# A nanobody against an anti-sigma factor antagonist

Anti-sigma factor antagonist (target): MTFTVTHARLDGGRARLRLAGELDLSTAPELTAAIDRLAAEGHRELLLDLTELTFCDSTGIAAFVRGDNLTAAAGGWLRITGATGRVARVLEMTGLADVLCYEADRADPATPAAS

Starting nanobody (binder), numbered sequentially: QVQLVESGGGLVQAGDSLRLSCAASGLDFDDSRMGWFRQAPGREREFVASIFMEGYTLYGTDSVKGRFAISRDNAKNTMYLQMNSLKPEDTAVYYCAAFDLDGPSDPYDYWGQGTQVTVSS

All structures and binding outcomes here were computed, with no measurements behind them.

## E54L+Y56L+T57S+Y108F

Binder Y56 lay against target R66 and N69, and T57 hydrogen-bonded through its backbone to N69. E54 and Y108 grazed target A62 and M93, respectively. The net result was poorer predicted binding. L56 reached target A62 but left N69, and the backbone bond disappeared, losses that a new bond from binder S50 to target T94 apparently could not offset.

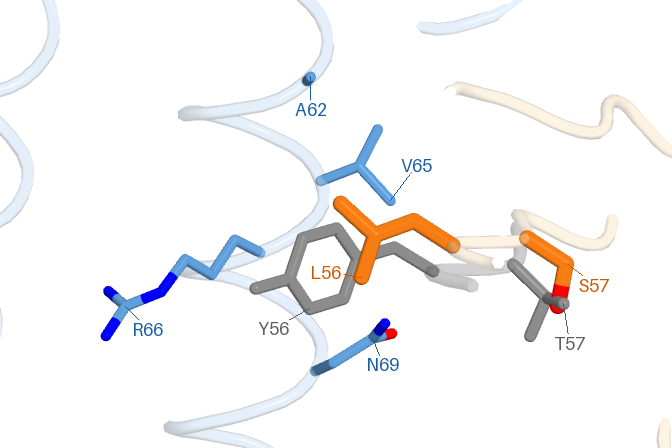
Y56L+T57S (old side chains gray, new orange) beside target A62, V65, R66 and N69 (blue). In every panel, a dashed line is a polar contact in that particular model; the text follows the consensus of the predictions, so the two can differ.

## F99I+D102N

Binder F99 rested on target M93 and T94, while D102 hydrogen-bonded to target S58 near the like-charged D57. In this variant, predicted binding was greatly diminished. No reliable complex emerged, so contacts could not explain the loss.

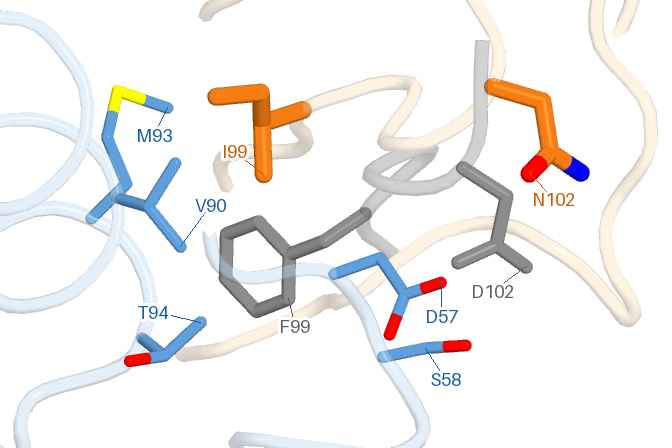
F99I+D102N with target D57, S58, M93 and T94.

## Y56F+Y59D+D102G+D109E

Besides the contacts of Y56 and D102, binder Y59 brushed target V99 and D109 leaned on target M93. Modelled binding was far worse than the parent's. F56 lost target N69, G102 lost the S58 bonds, and binder P107 left target R86 and V90, suggesting that the CDR3 loop had shifted.

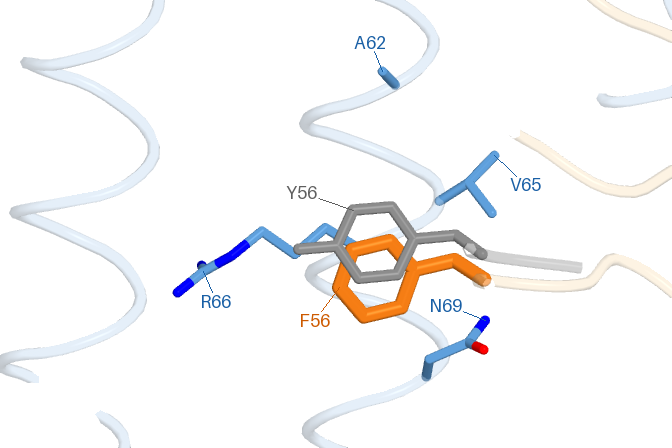
Y56F with target A62, V65, R66 and N69.

## R33D+L58M+F99V+L101S

Binder R33 bonded to target S58, L58 covered target L96 and V99, and F99 met target M93. L101 spanned target D57, S58, V90 and T94. The prediction was much poorer binding. No dependable pose remained, perhaps because nonpolar surface shrank while a charge was reversed.

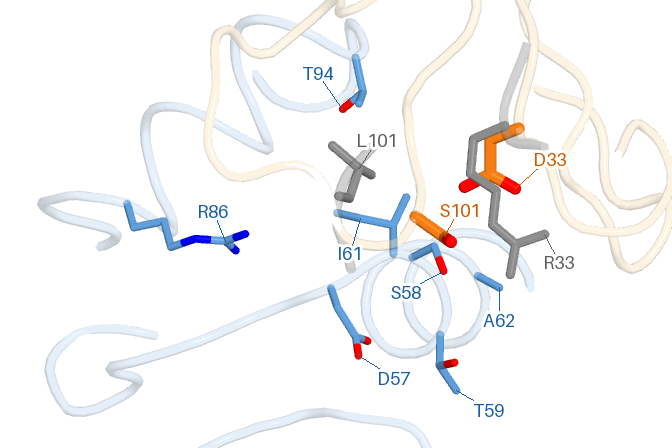
L101S+R33D, overlaid on the parent's pose, with target D57, S58 and T94.

## E54F+T57N+Y59A+F99P

Binder E54 and Y59 were peripheral, whereas T57 held target N69 and F99 covered target M93 and T94. Computed binding fell sharply. The variant could not be placed reliably; proline may have distorted CDR3, although it was not tested alone.

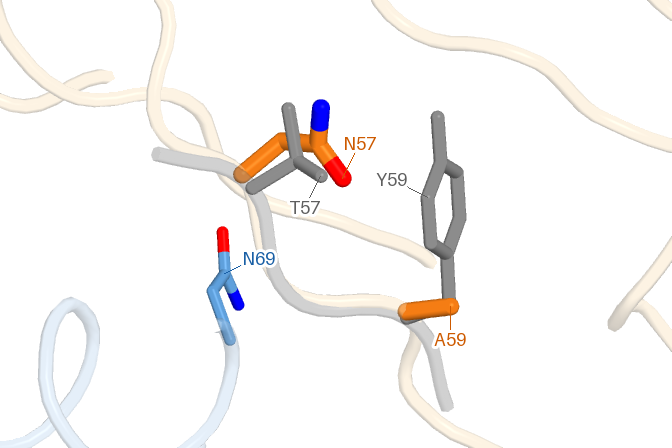
T57N+Y59A, overlaid on the parent's pose, with target N69.

## F99H+D102S

These replacements altered the binder's contacts with target M93 and T94 (F99) and S58 (D102). Predicted binding was far below the parent's. No credible complex formed, and polar histidine plausibly suited the methionine surface poorly.

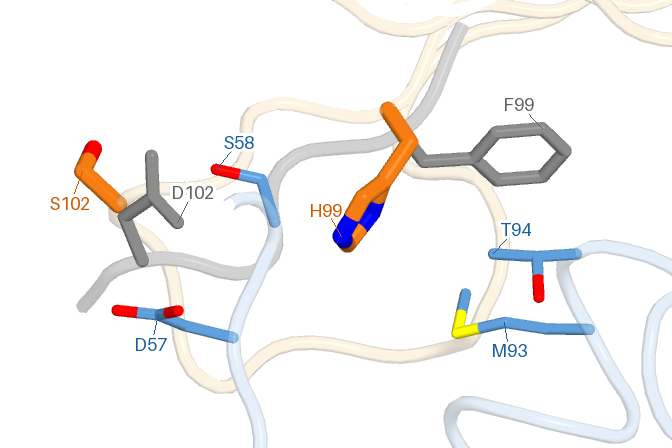
D102S+F99H, overlaid on the parent's pose, with target D57, S58, M93 and T94.

## L101I+D109R

Binder L101 lay across target D57, S58, V90 and T94, its backbone bonded to R86, while D109 touched target M93. The outcome was improved predicted binding, and this variant became the parent.

R109 added a hydrogen bond to the target M93 backbone, and I101 kept every partner except T94. Binder S50 bonded to the T94 backbone and F52 gained target T94 and L96, although R33 lost its bond to the target S58 backbone and Y56 left N69. Arginine's long reach and hydrogen-bond donors probably helped, but neither replacement was isolated.

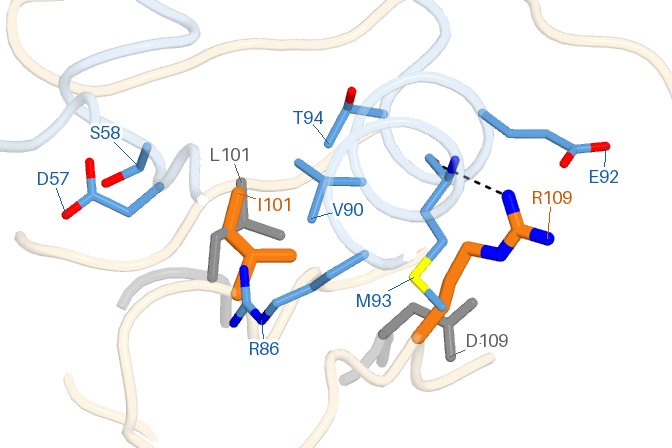
L101I+D109R with target D57, S58, R86, V90 and M93.

## Y59L+R109Y

Binder Y59 skimmed target V99, and R109 bonded to target M93. The variant's predicted binding was greatly diminished. Y109 nevertheless kept that bond and L59 remained marginal, so the contacts left the loss unexplained.

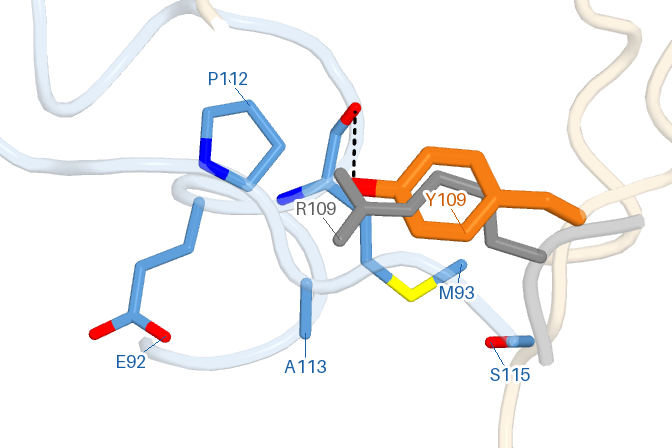
R109Y with target E92 and M93.

## L58S+R109N

Binder L58 covered target L96 and V99, and R109 held target M93. Computed binding was much worse than the parent's. No trustworthy pose was found, possibly because a small, polar serine could not cover that hydrophobic patch.

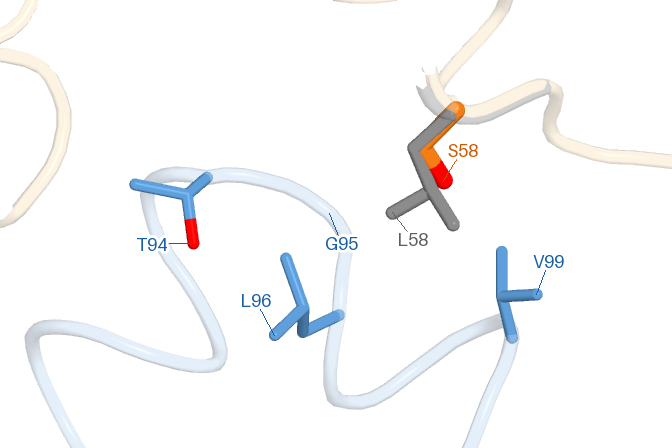
L58S, overlaid on the parent's pose, with target L96 and V99.

## R33I+F52I+F99I+Y108K

Binder R33 bonded to target S58, and F52 contacted target I61, V65, T94 and L96. F99 sat on target M93 and T94, with Y108 just reaching M93. The net effect was improved predicted binding, and all four replacements were carried forward.

I33 nestled against target S58, I61 and T94, I52 met target I61 and A62, and I99 retained the phenylalanine's partners. K108 stayed peripheral. The branched aliphatic side chains may have fitted these largely nonpolar helical faces better as a group. Since F99I had earlier accompanied a large loss, its effect probably depended on the other replacements.

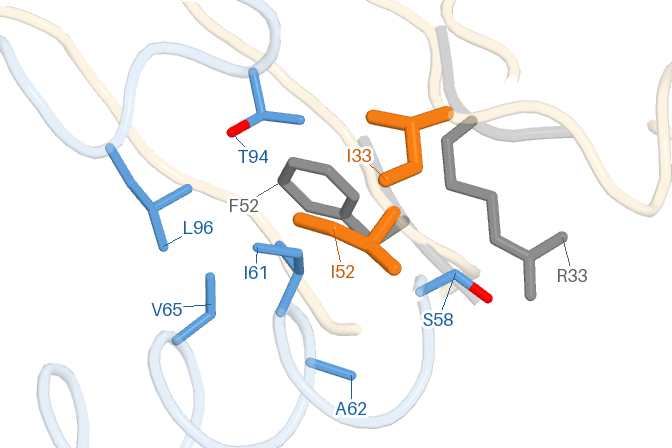
F52I+R33I with target S58, I61, A62 and T94.

## P107N+R109N

Binder P107 nestled among target R86, V90 and M93, and R109 bonded to M93. Modelled binding dropped steeply. Both asparagines touched only M93, the bond to its backbone vanished, and binder I101 lost its bond to target R86. Proline's rigid ring may have been bracing the loop.

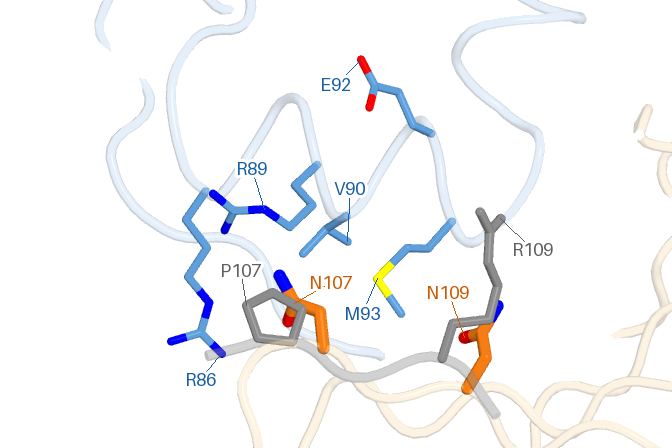
P107N+R109N with target R86, V90 and M93.

## I52P+D102L+G103V+S105W

Binder I52 touched target I61 and A62, D102 bonded to target S58, and the G103 and S105 backbones bonded to target R86. Predicted binding was far weaker than the parent's. P52 kept its partners and added V65, but all three replaced CDR3 residues lost their bonds. Bulky side chains probably rearranged the loop, and new contacts from binder P104 to target F55 and R86 did not compensate.

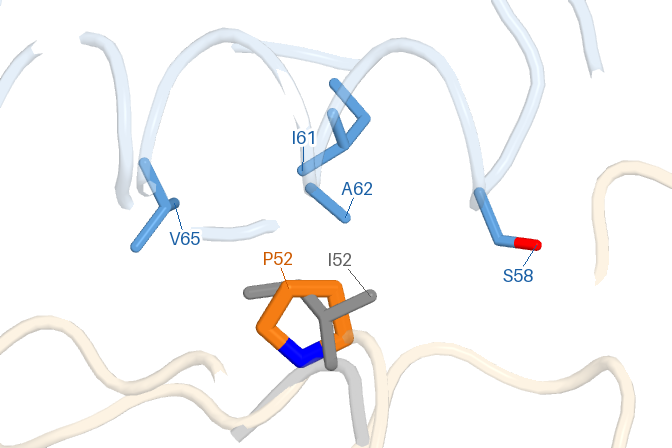
I52P with target S58, I61, A62 and V65.

## M53I+D102N

Binder M53 grazed target A62, and D102 bonded to target S58 beside D57. Overall, predicted binding was essentially unaffected, and the parent was retained. I53 made no lasting contact, while N102 preserved the S58 bonds without the charge. Hydrogen bonding thus seemed to matter more here than relief of repulsion.

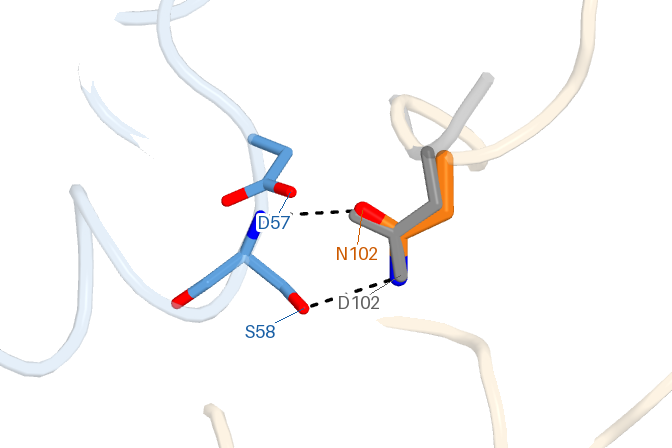
D102N with target D57 and S58.

## I101T+R109T

Binder I101 contacted target D57, S58 and V90, and R109 held target M93. This variant's computed binding was diminished. T101 gained a bond to the target S58 backbone, but T109 scarcely reached M93. The new bond apparently did not repay the shortening of both side chains.

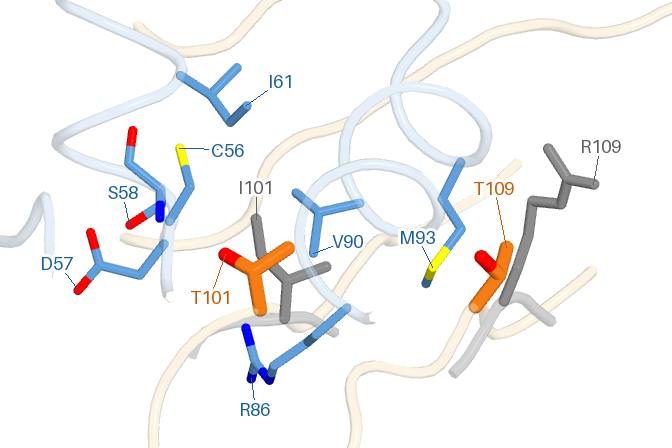
I101T+R109T with target D57, S58, V90 and M93.

## Y56G+D100Y+I101V+R109E

Binder Y56 covered target A62, V65 and R66, D100 had no stable partner, and I101 and R109 sat as before. Modelled binding was worse than the parent's. V101 kept the isoleucine's contacts and Y100 found none, so the likelier causes were the missing ring at 56 and the failure of E109 to bond to the target M93 backbone.

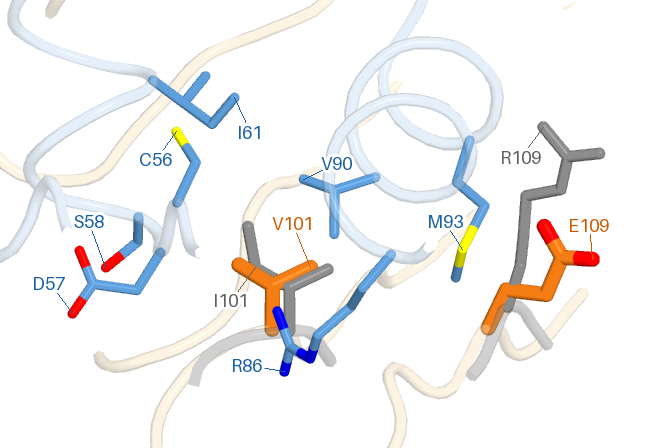
I101V+R109E with target D57, S58, V90 and M93.

## G103E+S105Y+D106Q+K108Y

Binder G103 and S105 offered their backbones to target R86, while D106 and K108 brushed target R89 and M93, respectively. The result was much poorer predicted binding. No reliable pose survived, perhaps because larger residues disfavored the loop shape that R86 recognized.

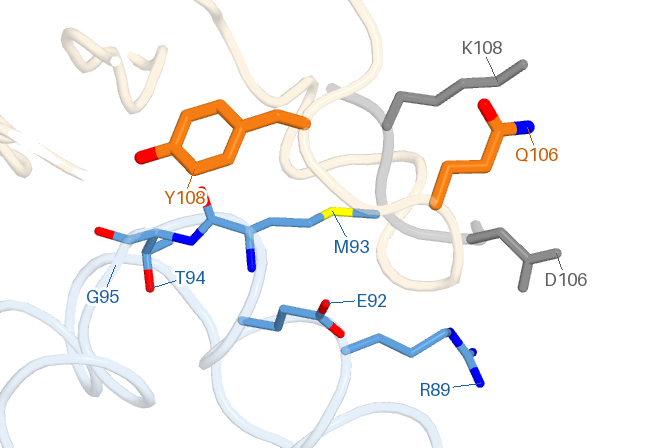
K108Y+D106Q, overlaid on the parent's pose, with target R89, E92 and M93.

## S50R+L58K+I101V+P107E

Binder S50 bonded to the target T94 backbone, L58 covered target L96 and V99, and I101 and P107 shared target V90. Predicted binding was severely diminished. The complex could not be modelled with confidence; placing three charges against mostly nonpolar surface was a plausible cause.

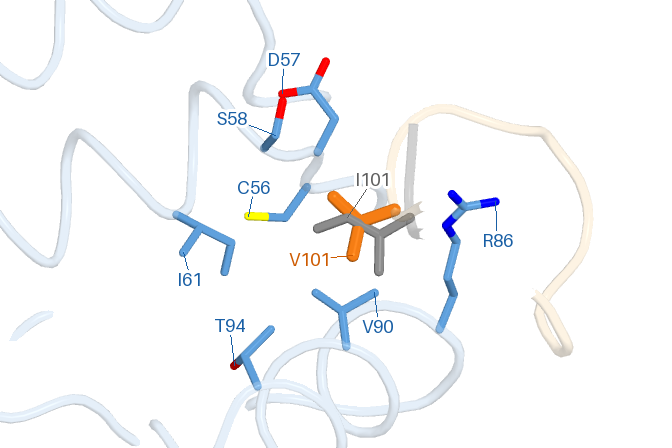
I101V with target D57, S58, R86 and V90.

## The final design

The best design combined R33I+F52I+F99I+L101I+Y108K+D109R. Its interface was modelled with confidence, and its predicted binding was far better than the starting nanobody's.

Final sequence: QVQLVESGGGLVQAGDSLRLSCAASGLDFDDSIMGWFRQAPGREREFVASIIMEGYTLYGTDSVKGRFAISRDNAKNTMYLQMNSLKPEDTAVYYCAAIDIDGPSDPKRYWGQGTQVTVSS

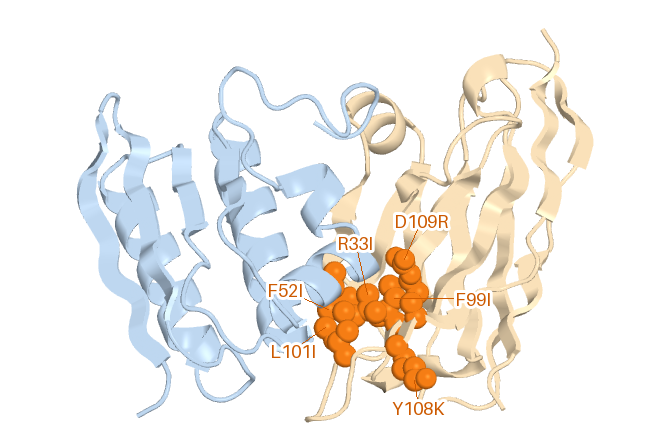
The final complex, with the target pale blue, the binder pale orange and replaced side chains as orange spheres.

The predictions favored hydrophobic coverage of the target's helices. Binder I33 and I52 met target I61, I99 met M93 and T94, and I101 and P107 met V90. Binder F47 and L58 covered the target stretch from G95 to V99, while the Y56 ring lay over target A62, V65 and R66.

They also favored well-placed hydrogen bonds: aspartate or asparagine at binder 102 for target S58, serine at 50 for the target T94 backbone, and arginine at 109 for the target M93 backbone. Small residues at binder 103 and 105 appeared to let the loop's backbone engage target R86.

The changes to avoid were polar or charged residues at binder 58 and 107, bulk at 103 and 105, loss of hydrogen bonding at 102, and replacement of Y56 or R109. Because every variant carried several replacements, each of these positional preferences remained an inference.